Interviewer: What surface does this nanobody cover on its target, a bacterial Smr domain-containing protein?

The target sequence is MMQIDLHGYHPAEIVFNGTLAKILQQAWEMGEDKLTLIHGHGRNRGISPGFVNTNTGYFGLCIRQALRHDQSLRQWIKYTTLDCWNMGSTSIKLKANPAPTRKKFDCL

The starting binder is EVQLVESGGGLVQAGGSLRLFCAASGFTSDNYFSAWLRQAPGKRREWVALIVPDGVTFYADSVKDRFTISRDNAKNTVSLQMNSLKPEDTAIYFCARLDPTYGTLWGQGTQVTVSS

This is the structural model for those sequences.
């Protein structure tokens, strides 16, 4: 199972700067079937009720909303249902890649 | 339809100020993440400022203490006050919003040019 540690990055760098798309693309190119993003859980518990799975901080919520709703990411995501049990991480299933072409994860 | 539109860009001399606006139409929500990003010629788009649903703000180190992101939910706008502008701030500025219903939305961009 592939795990990517996002500590030390700002949510805007990951979600809005194209980095999340690169992470998903490279994981898919490597033939991974599941990806876990480690983002921590911060103190931002007062987040507005329009967000689901609010058991995490603003970084986790920002990532989770992008994974659920950003159409440009769907090309690599098998299901929009996320594994959000852990407050500090988010796991997703990737689409099958029958011909993986990448051996190294190097976009971070 | 649902869209974001930037305005307020232009030409300004170094040391000057500009205020950018990002208006949302076709929906109303106070429950979103909003960001300003910028792209200078030949460079990657980079993050500038973020405001989260509860109103907490964050800034890239290069603009901290000079730029201020703010939100006016009654007018469905997000703005970026840019003070003490430098030639290095020259870029196309984009607003983006991550909305729980509509996902990630982008504006078309507005040009900011800071002359020396």
């Amino acid at each position: 199972m592939m795990q990517i540690d996002l500590h030390g990055y700002h949510p805007a760098e990951i979600v809005f700067n194209g980095t999340l798309a690169k992470i998903l693309q490279q994981a898919w190119e490597m033939g991974e079937d599941k990806l876990t993003l480690i983002h921590g859980h911060g103190r931002n518990r007062g987040i507005s009720p329009g967000f689901v799975n609010t058991n995490t901080g603003y970084f986790g919520l920002c990532i989770r909303q992008a994974l659920r709703h950003d159409q440009s990411l769907r090309q690599w995501i098998k299901y929009t249902t996320l594994d959000c049990w852990n407050m500090g991480s988010t796991s997703i299933k990737l689409k099958a890649n029958p011909a993986p072409t990448r051996k190294k994860f190097d976009c971070l | 339809e649902v869209q974001l539109v930037e305005s307020g860009g232009g030409l300004v001399q170094a040391g000057g100020s500009l205020r950018l606006f990002c208006a949302a139409s076709g929906f109303t929500s106070d429950n979103y993440f909003s960001a300003w990003l910028r792209q200078a010629p030949g460079k990657r788009r980079e993050w500038v400022a973020l405001i989260v649903p509860d109103g907490v703000t964050f800034y890239a180190d290069s603009v901290k203490d000079r730029f201020t992101i703010s939100r006016d939910n009654a007018k469905n706008t997000v703005s970026l006050q840019m003070n003490s502008l430098k030639p290095e701030d020259t870029a196309i500025y984009f607003c983006a919003r991550l909305d729980p219903t509509y996902g990630t939305l982008w504006g078309q961009g507005t040009q900011v040019t800071v002359s020396s």

Designer: It covers a largely helical patch, including the target's A12, F16, Y58, C62 and Q65, bordered by loops carrying H10, F51 and D70. Numbering is sequential along each chain, with no antibody scheme. All structures and outcomes here are computed predictions, and none is a measurement.

Interviewer: The first step is N31S+L50F, in CDR1 and CDR2. How does it fare?

Designer: It ranks better and becomes the current lead. Where leucine touches only the target's H10, phenylalanine also reaches P11, A12, F16 and C62, plausibly filling a hydrophobic hollow. Binder position 31 trades packing on target F51 for a hydrogen bond to the P49 backbone. This step cannot divide the credit.

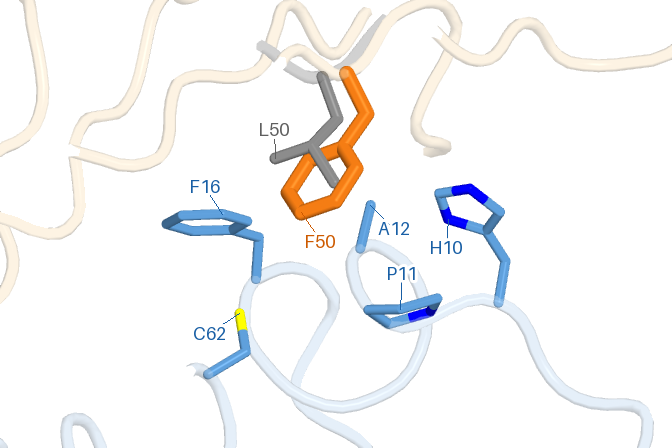
L50F beside target H10, P11, A12, F16 and C62, with the old side chain gray, the new one orange and target residues blue. Each close-up shows one of several predicted models, with close polar atoms joined by dashes; the discussion ignores those that don't recur across predictions.

Interviewer: What about F58S, in the binder's CDR2?

Designer: Predicted binding is stronger, so it is carried forward. Phenylalanine rests against the target's H10, whereas serine hydrogen-bonds to it. A small polar partner seems to suit this histidine.

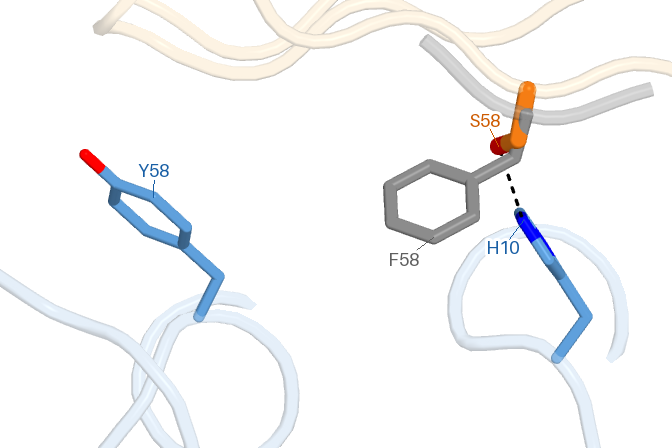
F58S with target H10 and Y58.

Interviewer: And P100K+G103S, in CDR3?

Designer: The pair ranks worse and is dropped. Lysine keeps proline's contact with target G50 and bonds to Q65 through the backbone, but loses F51. Serine adds hydrogen bonds to the target's H69 and Q71 backbone. These may not repay the loss of proline's packing and rigidity, though neither substitution is isolated.

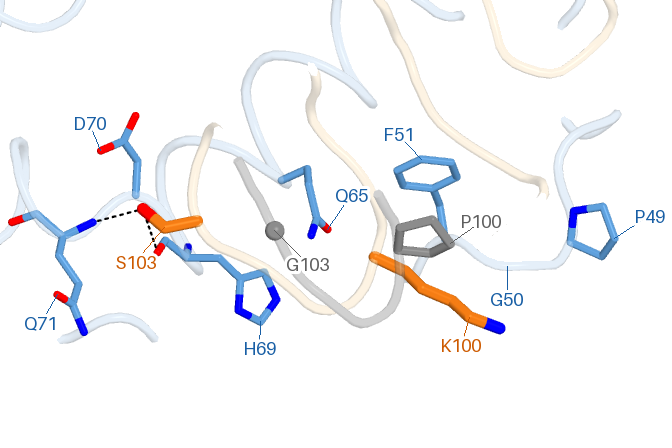
P100K+G103S near target G50, F51, Q65, H69 and Q71.

Interviewer: How does F50S+P100K do?

Designer: It ranks far worse. The model cannot place the binder reliably, so there are no new contacts to read. Both substitutions remove rings that lie against the target, and either could be responsible.

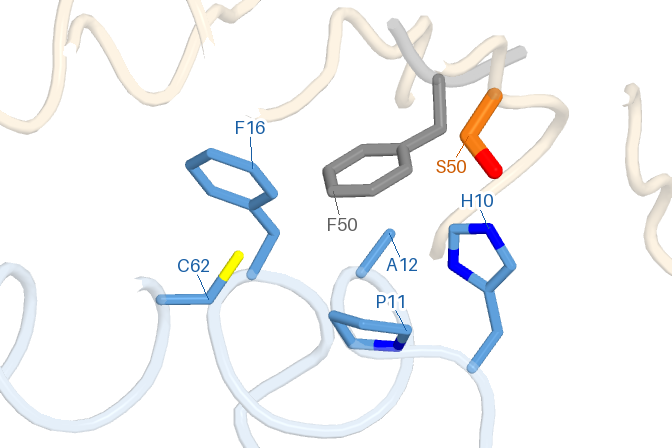
F50S with target H10, P11, A12, F16 and C62.

Interviewer: What does T104F do in CDR3?

Designer: It is expected to enhance affinity and joins the current lead. Threonine only grazes the target, while phenylalanine settles against its V15, F16, A66 and D70, probably burying a mostly nonpolar patch. Elsewhere, binder F33 gains target F16 and binder D54 forms a salt bridge with target R43, although binder S31 loses its bond to P49.

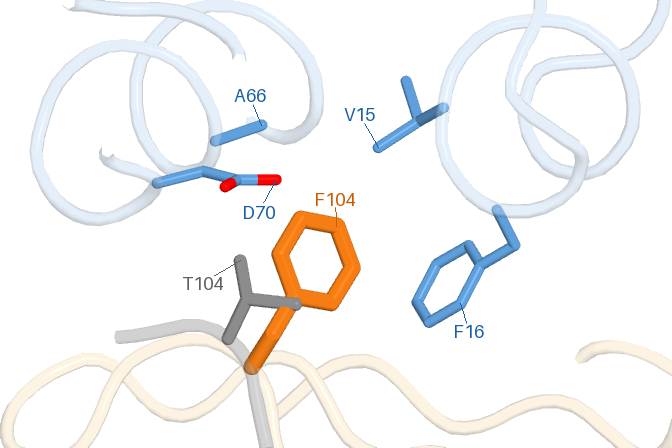
T104F with target V15, F16, A66 and D70.

Interviewer: And F104W at that same position?

Designer: Predicted binding is far weaker. Tryptophan keeps only target F16, and binder F33 loses the target's F16 and F51. The larger ring apparently fits poorly and disturbs neighbouring contacts.

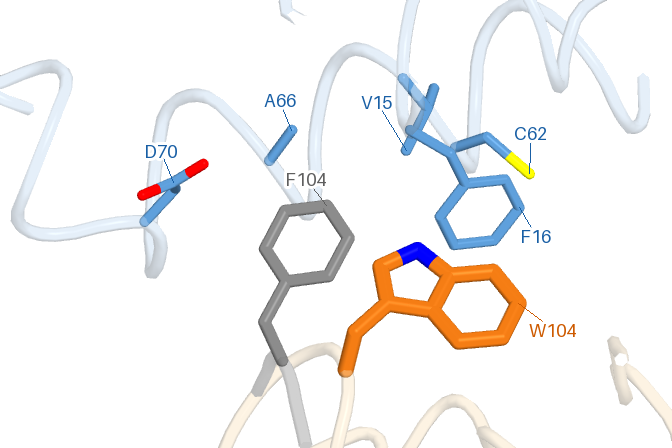
F104W with target V15, F16, C62, A66 and D70.

Interviewer: What happens with D54K+F104H, in CDR2 and CDR3?

Designer: That ranks far worse. Aspartate forms salt bridges with the target's R43 and R45; lysine loses them and brings a positive charge they would likely repel. Histidine keeps target V15 and F16 and hydrogen-bonds to D70, but loses A66. Their separate costs are unknown.

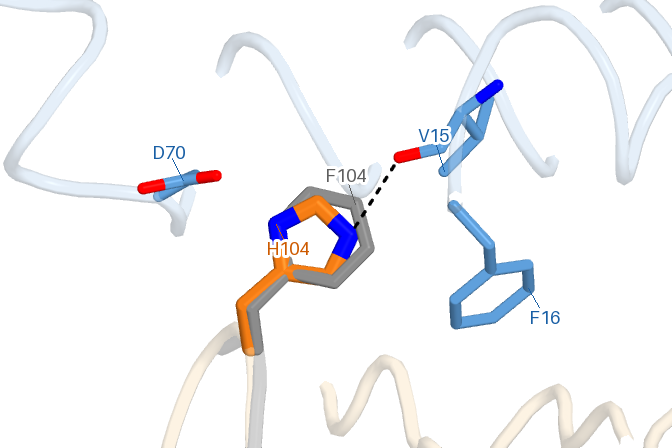
F104H with target V15, F16 and D70, the old binder overlaid on the new pose.

Interviewer: How about Y102W+G103S, both in CDR3?

Designer: They are expected to reduce affinity. Before and after, both positions just brush the target's H69, so local contacts don't explain it. More distant ones slip, including binder F33 on target F16.

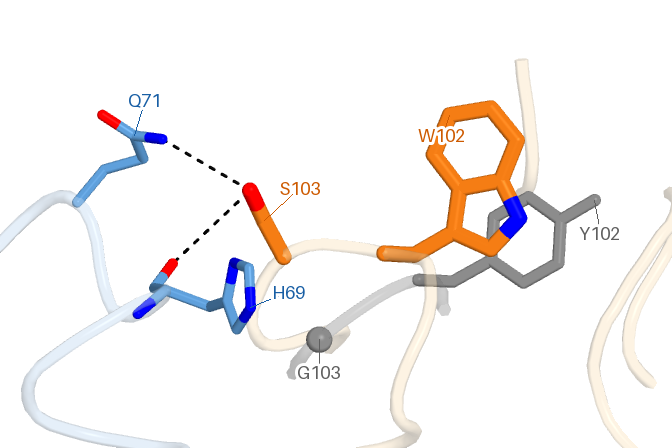
Y102W+G103S near target H69 and Q71.

Interviewer: What comes of F33H, in CDR1?

Designer: It ranks far worse. Phenylalanine spans the target's F16, F51, Y58, L61 and C62. Histidine keeps L61 and C62 and hydrogen-bonds to Q65, but loses all the aromatic partners. A smaller, polar ring seems ill suited to this greasy cluster.

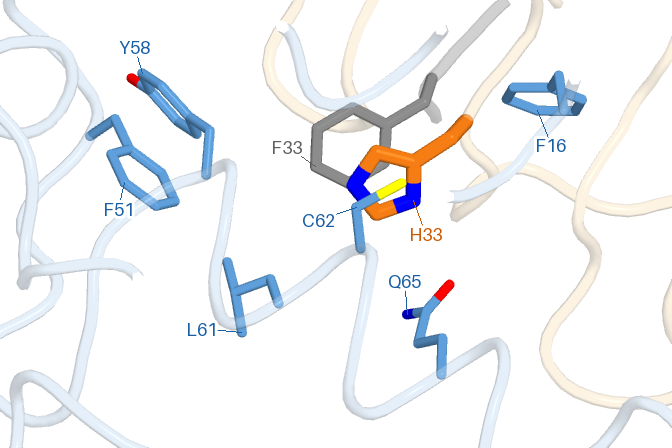
F33H with target F16, F51, Y58, L61, C62 and Q65.

Interviewer: And F33A+G103A?

Designer: Predicted binding is much weaker. Alanine at binder position 33 makes no lasting contact, while the one at 103 gains packing on target H69. Emptying the aromatic cluster is the likelier cause, given F33H, but the pair doesn't prove it.

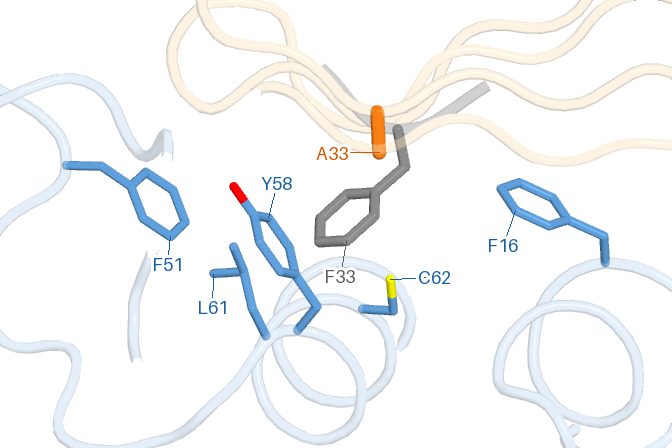
F33A with target F16, F51, Y58, L61 and C62.

Interviewer: What if F50L restores the original leucine?

Designer: The design ranks worse. Leucine touches target H10 and F16 but misses P11 and A12. This isolates binder position 50 and supports the idea that phenylalanine contributes to the first step's gain.

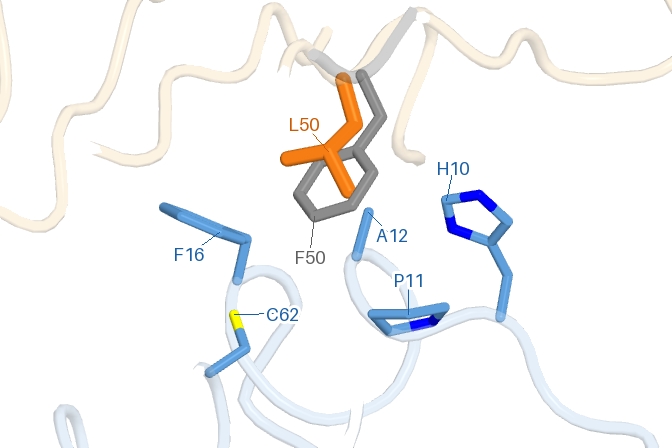
F50L with target H10, P11, A12, F16 and C62.

Interviewer: How does P53D fare, in CDR2?

Designer: It is expected to reduce affinity sharply. Proline sits against the target's F51 and Y58, while aspartate finds no stable partner. The binder shifts, and its F33 loses target F51, Y58 and L61. Both the added charge and a looser loop could contribute.

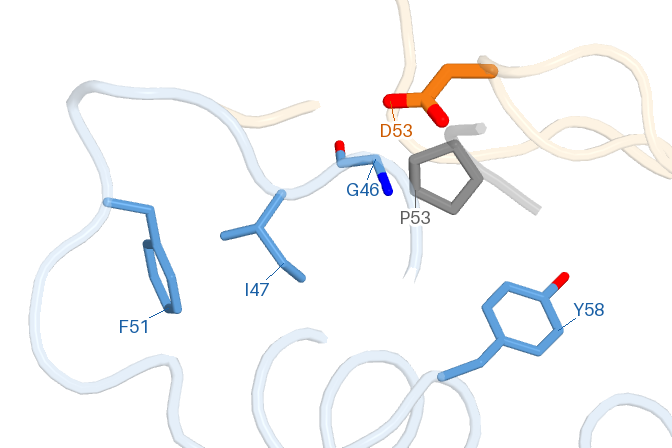
P53D with target G46, I47, F51 and Y58.

Interviewer: What about S58L+D99G, in CDR2 and CDR3?

Designer: Together they rank far worse. Leucine lies against target H10 and Y58 but gives up serine's hydrogen bond to H10. Glycine preserves the backbone bond that aspartate makes to target Q65, so the visible local loss is at binder position 58.

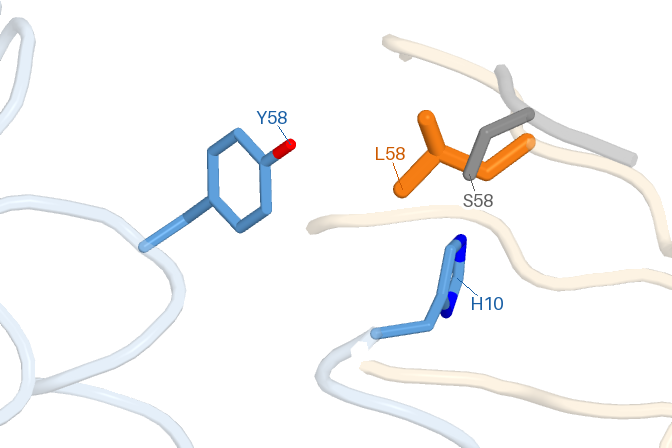
S58L with target H10 and Y58.

Interviewer: And S58L alone?

Designer: Predicted binding is again far weaker, so this substitution does harm without D99G. Leucine still touches target H10 but cannot hydrogen-bond to it. Binder D54 also loses its bonds to target R43 and Y58.

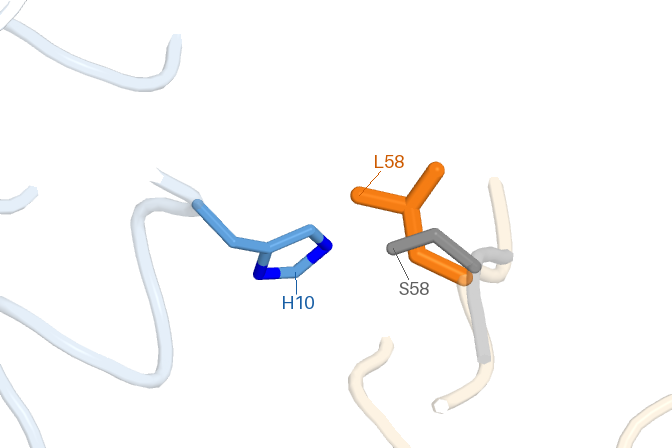
S58L with target H10.

Interviewer: What does S58G do?

Designer: It also ranks far worse. Glycine hardly reaches target H10, and the salt bridge from binder D54 to target R43 goes again. Since phenylalanine, leucine and glycine all trail serine, its hydroxyl probably matters beyond its small size.

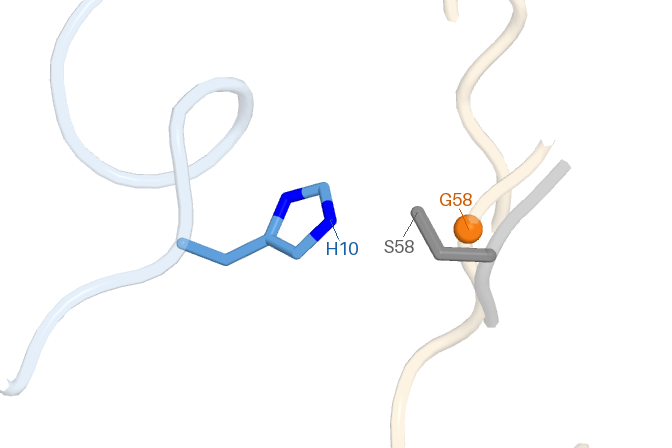
S58G with target H10.

Interviewer: How does F50S do by itself?

Designer: It ranks far worse, with no trustworthy placement of the binder. Removing the ring that covers target H10, P11, A12 and F16 is enough, without P100K. The order of phenylalanine, leucine, then serine suggests a need for hydrophobic bulk.

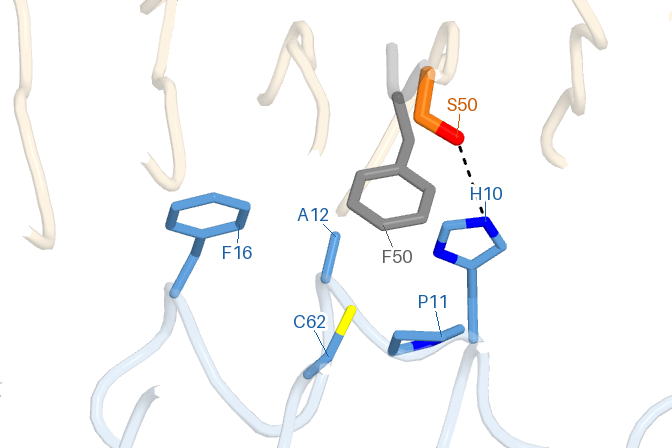
F50S with target H10, P11, A12, F16 and C62.

Interviewer: And D54Y?

Designer: Predicted binding is weaker. Tyrosine rests on the target's S48, abandoning the salt bridges to its R43 and R45 and the contacts with its Y58. As with lysine, losing the negative charge is a plausible cost.

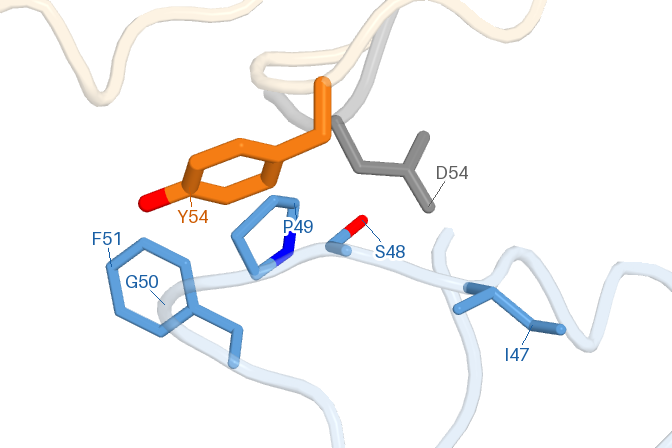
D54Y with target I47, S48, P49, G50 and F51, the old binder overlaid on the new pose.

Interviewer: Which design comes out on top?

Designer: The current lead, carrying N31S+L50F+F58S+T104F. It ranks far better than the start, and its interface is predicted with confidence.

Its sequence is EVQLVESGGGLVQAGGSLRLFCAASGFTSDSYFSAWLRQAPGKRREWVAFIVPDGVTSYADSVKDRFTISRDNAKNTVSLQMNSLKPEDTAIYFCARLDPTYGFLWGQGTQVTVSS

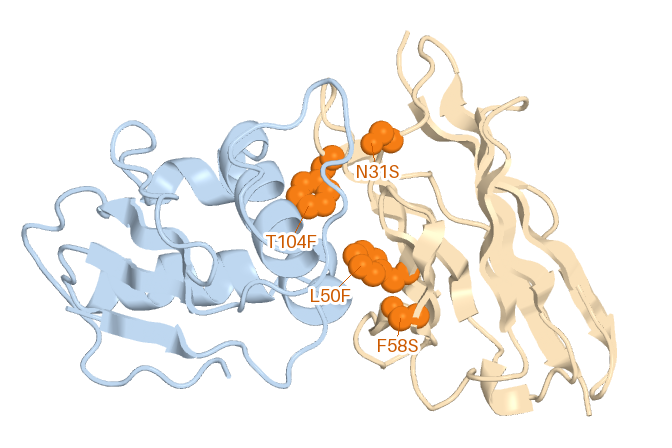
The whole final complex, with the target pale blue, the binder pale orange and side chains that differ from the start as orange spheres.

Interviewer: So what does this target want from a binder?

Designer: The predictions favor phenylalanines at binder positions 33, 50 and 104, all meeting the target's F16. Binder F33 extends to target F51, Y58 and L61, binder F50 covers H10, P11 and A12, and binder F104 reaches V15 and A66. Around that core, they favor serine at 58 to hydrogen-bond with target H10, aspartate at 54 facing the target's arginines, and proline at 53 against target F51 and Y58. Proline at 100 also looks worth keeping, though it is only replaced in paired substitutions.

They disfavor small or polar residues in the aromatic core, tryptophan at 104, aspartate at 53, and losing the hydroxyl at 58 or the negative charge at 54. In these models, a new hydrogen bond tends not to make up for lost hydrophobic packing in the core.